Side-chain replacements in an antibody Fv against a DUF4268 protein

The target is a DUF4268 domain-containing protein from Limihaloglobus sulfuriphilus.

Target sequence: MKKTKKAIKLLEKIAKIERMERGKICQMKNRQHFNHQTWKNGANVVRYVPKDELEALQADIDSYNQFMDLVQQYADEIIRITRLERKKLTEKPKK

Starting Fv, numbered sequentially along each chain: VH: QVQLVQSGAEVKKPGSSVKVSCKSSGGSSKNDRISWVRQAPGQGLDWMGGINLYLGTTAYAQKFQGRVTISADIFSNTAYMELNSLTSEDTAVYFCARLGHLYSSRVLDVWGQGTTVTVSS VL: QSALTQPPAVSGTPGQRVTISCSGSDSIIREFSINWYQQFPGTAPKLLIYSDDERPSVVPDRFSGSKSGTSASLAISGLQSEDEAEYYCAATKVSKRFVVFGGGTQLTVL

Modelled complex:
């Protein structure tokens, strides 16, 4: 089965993402203090983030979330094709 | 759908300052950045700087460093750009635009309507 | 002077394919994403192309972007009178907070 143009394009977008990070940045009591929170081994892991690292960390987190969105879109496209093949073919001779 | 609505036109004297607002409405990502871009009559687009609304971190073009202050009020989803020590060369349309993170790029995907600032004696 | 250089003007006739170039240093063109914006007189710019060659769904497929060497290009096929506008390239990078604009290209449809 040949991949569609949409599926190939999604893989190309995924390949352009070079950095990622899990979790989220959370503001503590005011905008002066921020933490990076991740979920690891059943626990919420919290680490302080220095101000000069905030933008880079946020960009890496955004990249991870968008990567996961692309992965879902790729899966959806493959599932769509799979369902169409099943619907059009009840039984097809193996030749 | 995100919209950016800017404050109205201003007429200013040389040496004074101007503060333009840019309100984000219609649902926005907490990771959005607001950039300010100006366009003098008959001229191209000139990036001035920007702010991450939720992190409060700023960046400025070197050309405007020291004259421009960009700030935000996260409770009203409003960004502000203040330009001081105005001269007639600052006469321009000032746009705010959302600098969104889209996969491997950053894009100015939503623009405000523009605010005309006229500096004349 | 901008780090991205565009021709000041380009013209074409309806139905033709026109190309607008955007030149820069090797480091900017190779390492940054190139976006394209369309601006009609008296209006705000509108995103046409992002990530060098990606097109938002609302943008007609006759607009396309490409990048090679020290240059990026916007191509407009099937030129229409409604395409008469100013076109800007811009360079961005996910790790950078700034935006670099080209000088703009006025497209005239004869």
């Amino acid at each position: 089965m040949k991949k569609t143009k949409k599926a190939i394009k999604l893989l190309e977008k995924i390949a352009k993402i070079e950095r990622m990070e899990r979790g989220k940045i959370c503001q503590m009591k005011n905008r002066q203090h921020f933490n990076h929170q991740t979920w690891k081994n059943g626990a919420n892991v919290v680490r302080y983030v220095p101000k000069d690292e905030l933008e880079a960390l946020q960009a890496d987190i955004d990249s991870y979330n968008q990567f996961m969105d692309l992965v879902q879109q790729y899966a959806d496209e493959i599932i769509r094709i799979t369902r169409l093949e099943r619907k059009k073919l009840t039984e097809k001779p193996k030749k | 759908q995100v919209q950016l609505v800017q404050s109205g036109a201003e007429v200013k004297k040389p040496g004074s300052s101007v503060k333009v607002s840019c309100k984000s409405s219609g649902g926005s990502s907490k990771n959005d950045r607001i950039s300010w871009v100006r366009q003098a009559p008959g001229q191209g687009l000139d990036w001035m700087g920007g702010i991450n609304l939720y992190l409060g971190t700023t960046a400025y073009a070197q050309k405007f460093q020291g004259r421009v202050t960009i700030s935000a009020d996260i409770f009203s989803n409003t960004a502000y750009m203040e330009l001081n020590s105005l001269t007639s060369e600052d006469t321009a349309v000032y746009f705010c635009a959302r600098l969104g993170h889209l996969y491997s790029s950053r894009v100015l995907d939503v623009w405000g309507q523009g605010t005309t600032v006229t500096v004349s004696s | 002077q901008s780090a991205l250089t565009q021709p000041p003007a380009v013209s074409g006739t309806p139905g033709q394919r026109v190309t607008i170039s955007c030149s820069g240093s090797d480091s900017i063109i190779r390492e940054f994403s190139i976006n394209w914006y369309q601006q009609f007189p008296g209006t705000a710019p509108k995103l046409l192309i992002y990530s060098d060659d990606e097109r938002p769904s609302v943008v007609p497929d006759r607009f396309s972007g490409s990048k090679s060497g020290t240059s990026a290009s916007l191509a407009i096929s099937g030129l229409q009178s409604e395409d008469e506008a100013e076109y800007y390239c811009a360079a961005t990078k996910v790790s950078k907070r700034f935006v670099v604009f080209g000088g703009g290209t006025q497209l005239t449809v004869l």

All structures and binding effects described here are computed predictions, and none comes from a laboratory measurement.

Round 1 tries heavy p.Ser104Asn in CDR-H3, and computed binding goes up. Both serine and asparagine rest against target Lys16, while heavy Asn31 loses its packing against target Asp62. The larger amide may fit the lysine better, but the contacts offer no clear explanation. The replacement is carried forward.

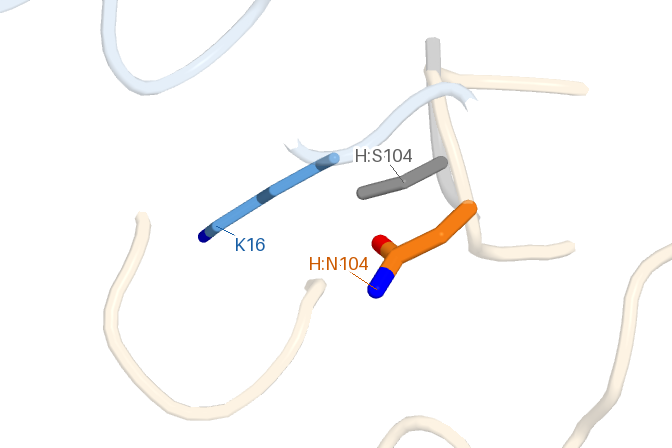
Heavy p.Ser104Asn beside target Lys16, with the old side chain in gray, the new one in orange and the target in blue. Each close-up shows one of several predicted models, with close polar atoms joined by dashes; a bond that most other predictions lack is treated as absent in the text.

Round 2 tries light p.Val94Trp + p.Arg97Lys in CDR-L3, which is predicted to impair binding. Valine only grazes target Ala59 and Ser63, whereas tryptophan lies against target Arg19 and Ala56. Lysine forms a salt bridge with target Glu55, where arginine had packed. Heavy Asn104 also leaves target Lys16 for Ile17 and the backbone of Glu18 and Arg19. The added contacts may come at the cost of disturbing the neighboring loop, and the pair is dropped.

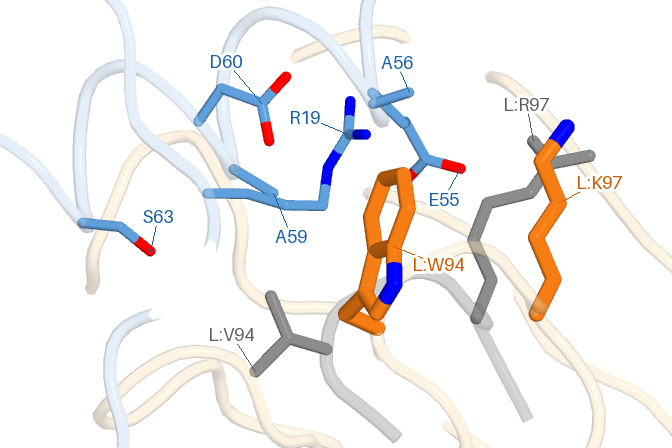
Light p.Val94Trp + p.Arg97Lys with target Arg19, Glu55, Ala56, Ala59 and Ser63.

In round 3, heavy p.Thr57Val in CDR-H2 leaves computed binding about the same. Threonine touches target Leu54 and Glu55 and hydrogen-bonds to the glutamate. Valine, similar in shape but without a hydroxyl, retains only the packing against Glu55, which suggests that the hydrogen bond adds little. The best design so far keeps threonine.

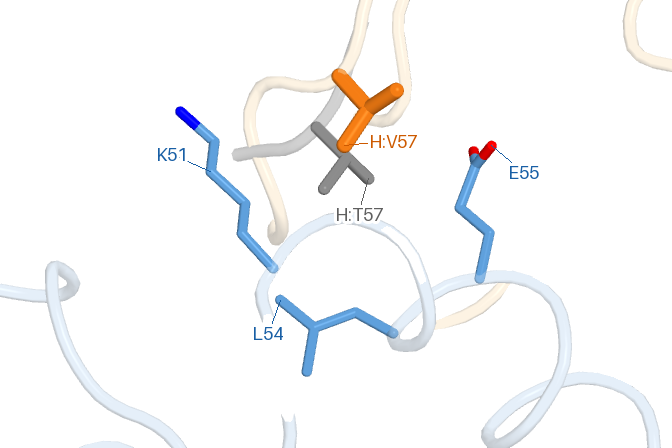
Heavy p.Thr57Val with target Lys51, Leu54 and Glu55.

Round 4 combines heavy p.Asn104Ala + light p.Asp53Gln + light p.Val94Met, and computed binding goes down. Alanine still touches target Lys16, and methionine settles against target Ala59. In CDR-L2, however, neutral glutamine gives up the aspartate's salt bridge to target Lys16 and finds no lasting partner. The lost charge pair is a plausible cause, although the three effects cannot be separated. None is kept.

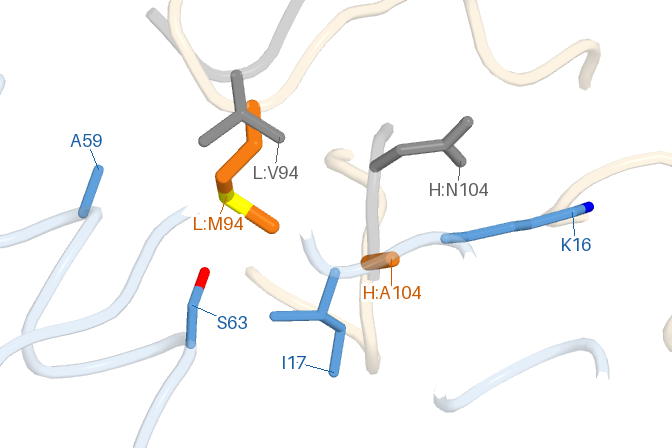
Heavy p.Asn104Ala + light p.Val94Met with target Lys16, Ile17, Ala59 and Ser63.

Round 5 makes heavy p.Leu53Val in CDR-H2, with no appreciable change in predicted binding. A hydrogen bond from this residue's backbone to target Arg31 disappears, and heavy Asn31 regains its packing against target Asp62. The bond may be dispensable or its loss offset. Leucine stays.

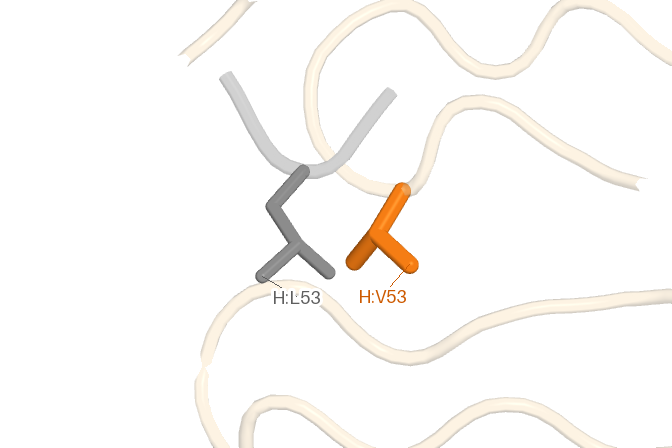
Heavy p.Leu53Val, with no target residue near enough to draw.

Round 6, heavy p.Arg33Leu + heavy p.Leu102Phe + light p.Glu54Gly, is predicted to impair binding. Heavy Arg33 in CDR-H1 forms salt bridges with target Glu55 and Asp62, while leucine hardly reaches Glu55. Light Glu54 in CDR-L2 pairs with target Lys9 and Lys16 and lies against Lys13, all of which glycine gives up. Heavy position 102 in CDR-H3 only brushes target Gln66 with either side chain. Removing complementary charges from both chains probably explains the decline, and the set is discarded.

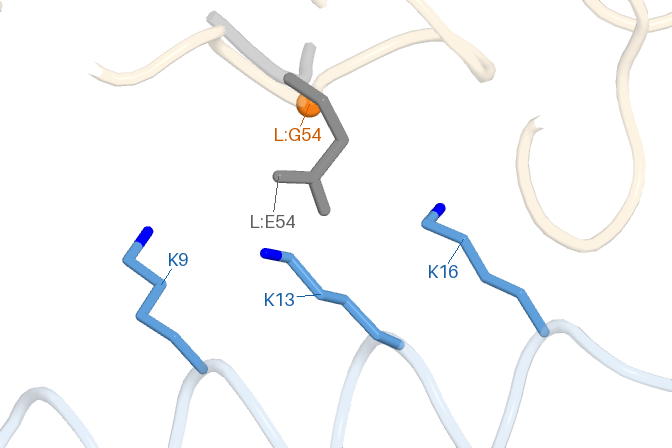
Light p.Glu54Gly with target Lys9, Lys13 and Lys16.

With heavy p.Tyr54Trp + light p.Tyr50Glu in round 7, computed binding goes down. Heavy Tyr54 in CDR-H2 rests on target Phe34 and hydrogen-bonds to the backbone of target Ile25 and Gln27, whereas tryptophan merely packs against Gln27. Light position 50, in the framework, has no stable target contact before or after. Elsewhere, heavy His101 loses target Ala59 and Ser63, and heavy Arg106 gains a salt bridge to target Asp62. Either replacement could be responsible, so neither can be judged alone, and both are dropped.

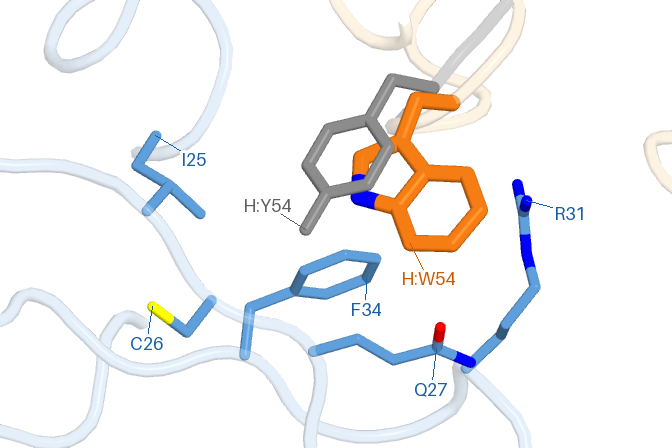
Heavy p.Tyr54Trp with target Ile25, Cys26, Gln27, Arg31 and Phe34.

Round 8 tests light p.Phe98Tyr in CDR-L3, and computed binding is essentially unchanged. Neither ring makes a persistent contact with the target, so the added hydroxyl appears to have no partner there. Phenylalanine is retained.

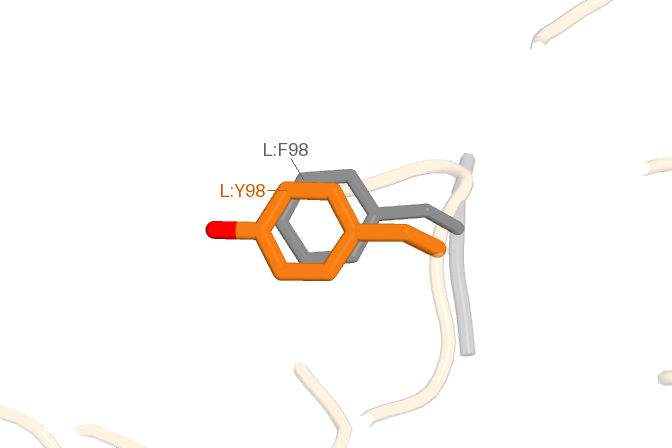
Light p.Phe98Tyr, with no target residue close enough to show.

Round 9 brings together heavy p.Thr57Val + heavy p.Gly100Ile + light p.Glu54Asp and is predicted to improve binding. Valine again loses the hydrogen bond to target Glu55, and heavy position 100 in CDR-H3 makes no lasting target contact with either residue. The shorter light Asp54 preserves the salt bridges to target Lys9 and Lys16 and the packing against Lys13, while the backbone of light Asp53 gains a hydrogen bond to Lys9. Since valine alone is neutral in round 3, the gain may come from a closer fit of the acidic loop or from isoleucine restricting CDR-H3, though neither is isolated. All three enter the best design so far.

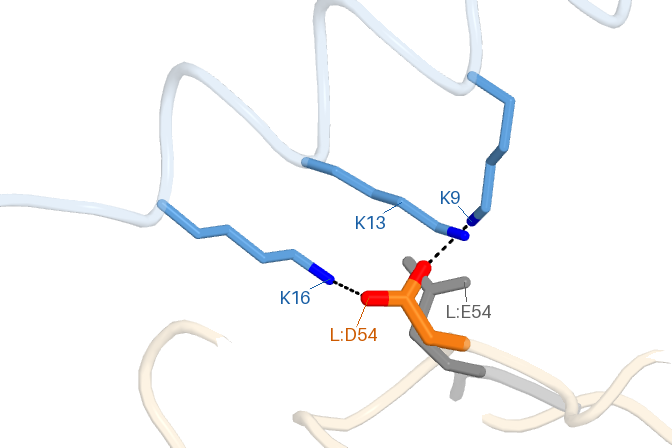
Light p.Glu54Asp with target Lys9, Lys13 and Lys16.

In round 10, heavy p.Arg33Phe + light p.Asp54Tyr sends computed binding sharply down. Phenylalanine cannot reproduce the arginine's salt bridge and only skims target Glu55. Tyrosine lies along target Glu12, Lys13 and Lys16 and hydrogen-bonds to the backbone of the first two, but the salt bridges to target Lys9 and Lys16 vanish from both light positions 53 and 54. As in round 6, uncharged side chains seem a poor exchange for these charge pairs, even when they add packing. The pair is rejected.

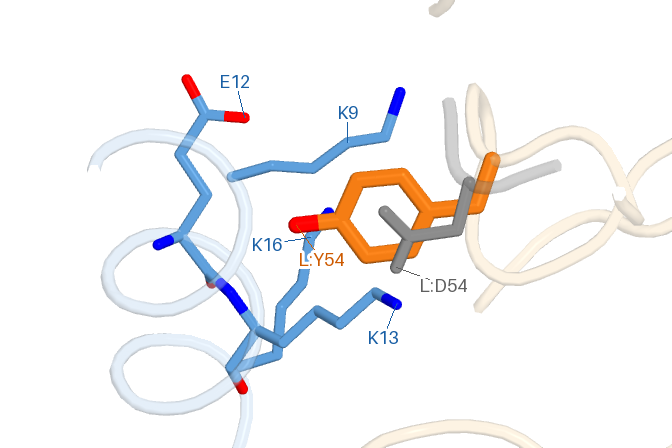
Light p.Asp54Tyr with target Lys9, Glu12, Lys13 and Lys16.

Round 11 tries heavy p.Tyr54Met + heavy p.Tyr103Ser + light p.Asp53Trp, which is predicted to impair binding severely. Heavy Tyr103 in CDR-H3 lies against target Ile17, Gln66 and Leu70, with its backbone hydrogen-bonded to Gln66, and the small serine leaves only glancing contacts. Tryptophan touches target Lys16 but forfeits the aspartate's salt bridges to Lys9 and Lys16. Heavy position 54 is at the edge of contact in both models. The missing ring at heavy 103 and charge at light 53 are the likelier causes, and nothing is carried forward.

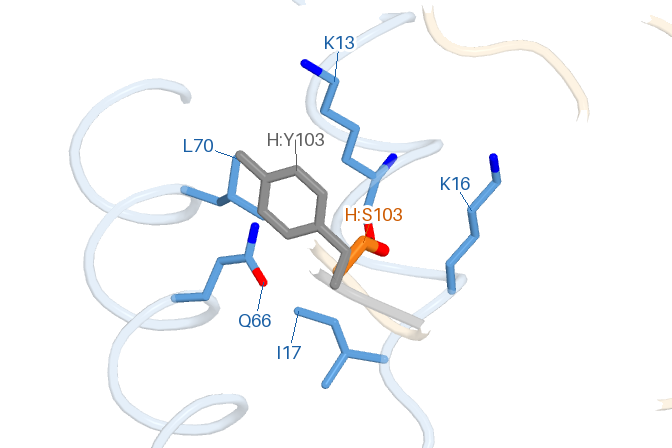
Heavy p.Tyr103Ser with target Lys13, Lys16, Ile17, Gln66 and Leu70.

Round 12 makes heavy p.Lys30Arg + p.Val107Ile, and computed binding goes up. Arginine in CDR-H1 keeps the lysine's hydrogen bond to the backbone of target Ile25 and adds packing against target Gln58, perhaps because it is longer and ends in a broad, flat group. Heavy position 107 in CDR-H3 has no stable target contact either way, so any contribution is presumably indirect. Both are adopted, with their shares of the gain unknown.

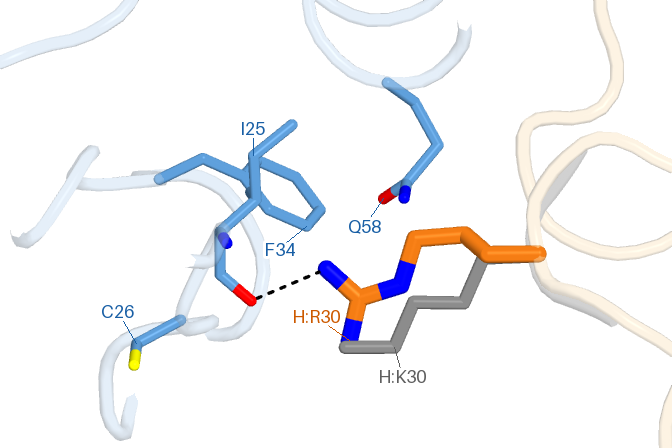
Heavy p.Lys30Arg with target Ile25, Cys26, Phe34 and Gln58.

In round 13, heavy p.Tyr54Phe + p.His101Gln is predicted to improve binding. Phenylalanine stays on target Phe34 and gives up a hydrogen bond to target Gln27. Glutamine in CDR-H3 retains the histidine's hydrogen bonds to target Ser63 and Gln66, packs less widely, and adds a hydrogen bond to the backbone of target Ala59. Heavy Asn31 also shifts from target Gln58 to a hydrogen bond with Asp62. A flexible amide may suit this helix better than a rigid imidazole, but the result belongs to the pair, and both join the best design so far.

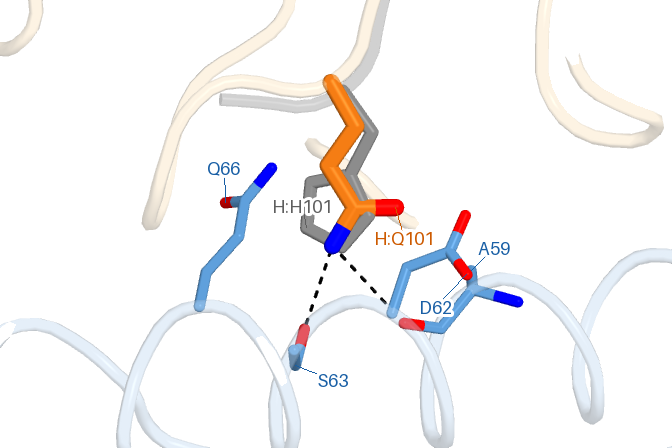
Heavy p.His101Gln with target Ala59, Asp62, Ser63 and Gln66.

Round 14 combines heavy p.Ser29Leu + p.Phe54Arg + p.Tyr103Arg, and computed binding goes down steeply. Leucine in CDR-H1 loses the serine's faint contact with target Asp62. Heavy Arg54 trades target Phe34 for a hydrogen bond to the backbone of Ile25, and heavy Arg103 leaves target Gln66 and Leu70 to pair with Asp69 and touch Gln73. The whole Fv sits differently, which suggests that one or both aromatic rings help to position it. The set is dropped.

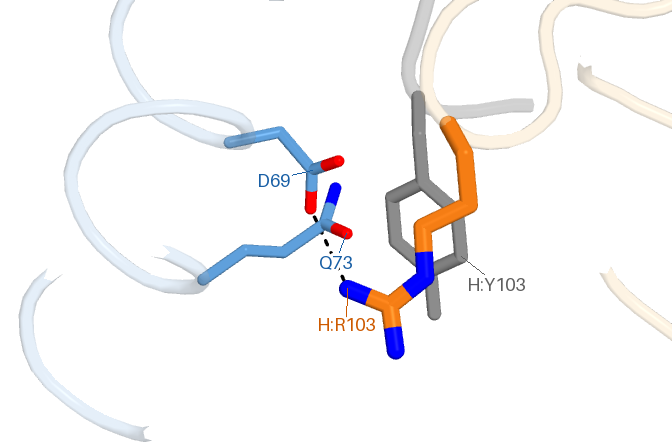
Heavy p.Tyr103Arg with target Asp69 and Gln73, the old binder overlaid on the new pose.

Round 15 restores a starting residue with heavy p.Asn104Ser, and predicted binding holds about level. Either side chain rests against target Lys16, whose salt bridge with light Asp54 gives way to one with light Asp52. The advantage of asparagine in round 1 therefore seems to depend on the surrounding sequence. Asparagine remains.

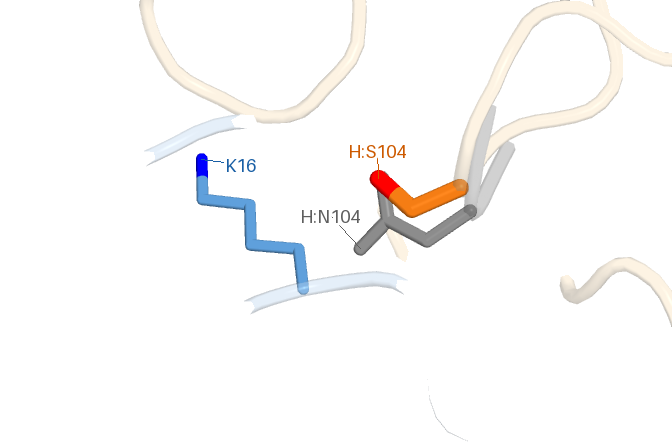
Heavy p.Asn104Ser beside target Lys16.

Round 16, heavy p.Arg30Asp + p.Thr58Pro, is predicted to impair binding. Aspartate is short and its charged side chain cannot donate a hydrogen bond, and the arginine's contacts with target Ile25 and Gln58 are lost. Heavy position 58 in CDR-H2 has no lasting target contact as either residue, although proline could reshape the loop, where heavy Leu55 moves from target Glu55 to Phe34 and Gln58. Either change may contribute, and neither is kept.

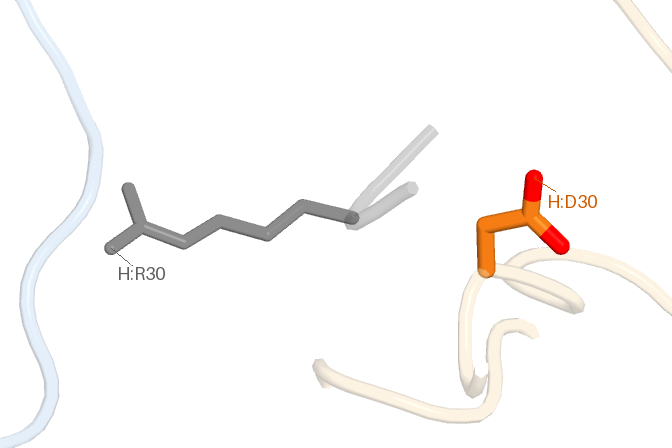
Heavy p.Arg30Asp, with the old binder overlaid on the new pose and no target residue near enough to draw.

The best design overall comes from round 13 and is predicted to bind far better than the start, with a confidently modelled interface. It carries heavy p.Lys30Arg + p.Tyr54Phe + p.Thr57Val + p.Gly100Ile + p.His101Gln + p.Ser104Asn + p.Val107Ile, together with light p.Glu54Asp.

Final sequence: VH: QVQLVQSGAEVKKPGSSVKVSCKSSGGSSRNDRISWVRQAPGQGLDWMGGINLFLGVTAYAQKFQGRVTISADIFSNTAYMELNSLTSEDTAVYFCARLIQLYNSRILDVWGQGTTVTVSS VL: QSALTQPPAVSGTPGQRVTISCSGSDSIIREFSINWYQQFPGTAPKLLIYSDDDRPSVVPDRFSGSKSGTSASLAISGLQSEDEAEYYCAATKVSKRFVVFGGGTQLTVL

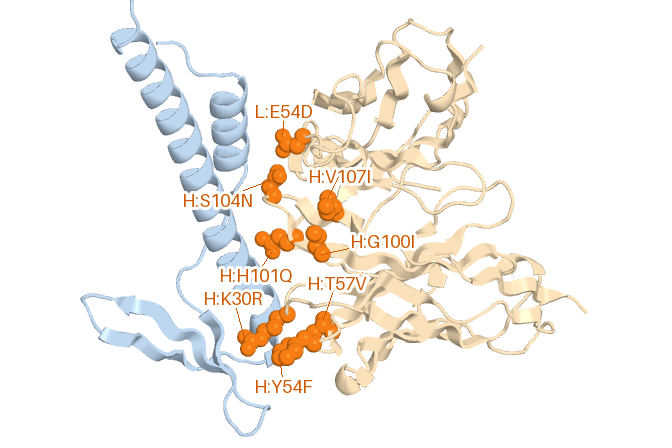
The final complex, with the target in pale blue, the binder in pale orange and the side chains that differ from the start as orange spheres.

The predictions favor a binder that matches the target's charges: acidic side chains at light 53 and 54 facing target Lys9 and Lys16, and arginine at heavy 33, accompanied by light Arg97, facing target Glu55. They favor aromatic packing from heavy Tyr103 against target Gln66 and Leu70, and from heavy Phe54 against target Phe34. Hydrogen bonds complete the interface, with heavy Arg30 reaching the backbone of target Ile25, heavy Asn31 meeting target Asp62, and heavy Gln101 lying along target Ala59, Ser63 and Gln66. Most of these preferences are inferred from combined replacements, while single ones show that heavy 53, heavy 57 and light 98 tolerate a similar side chain.

At contacting positions, the predictions favor modest replacements that preserve existing interactions. They argue against removing the complementary charges, putting an acid at heavy 30, exchanging the aromatic rings for small or charged side chains and, less certainly, adding bulk at light 94, even where such changes create new contacts.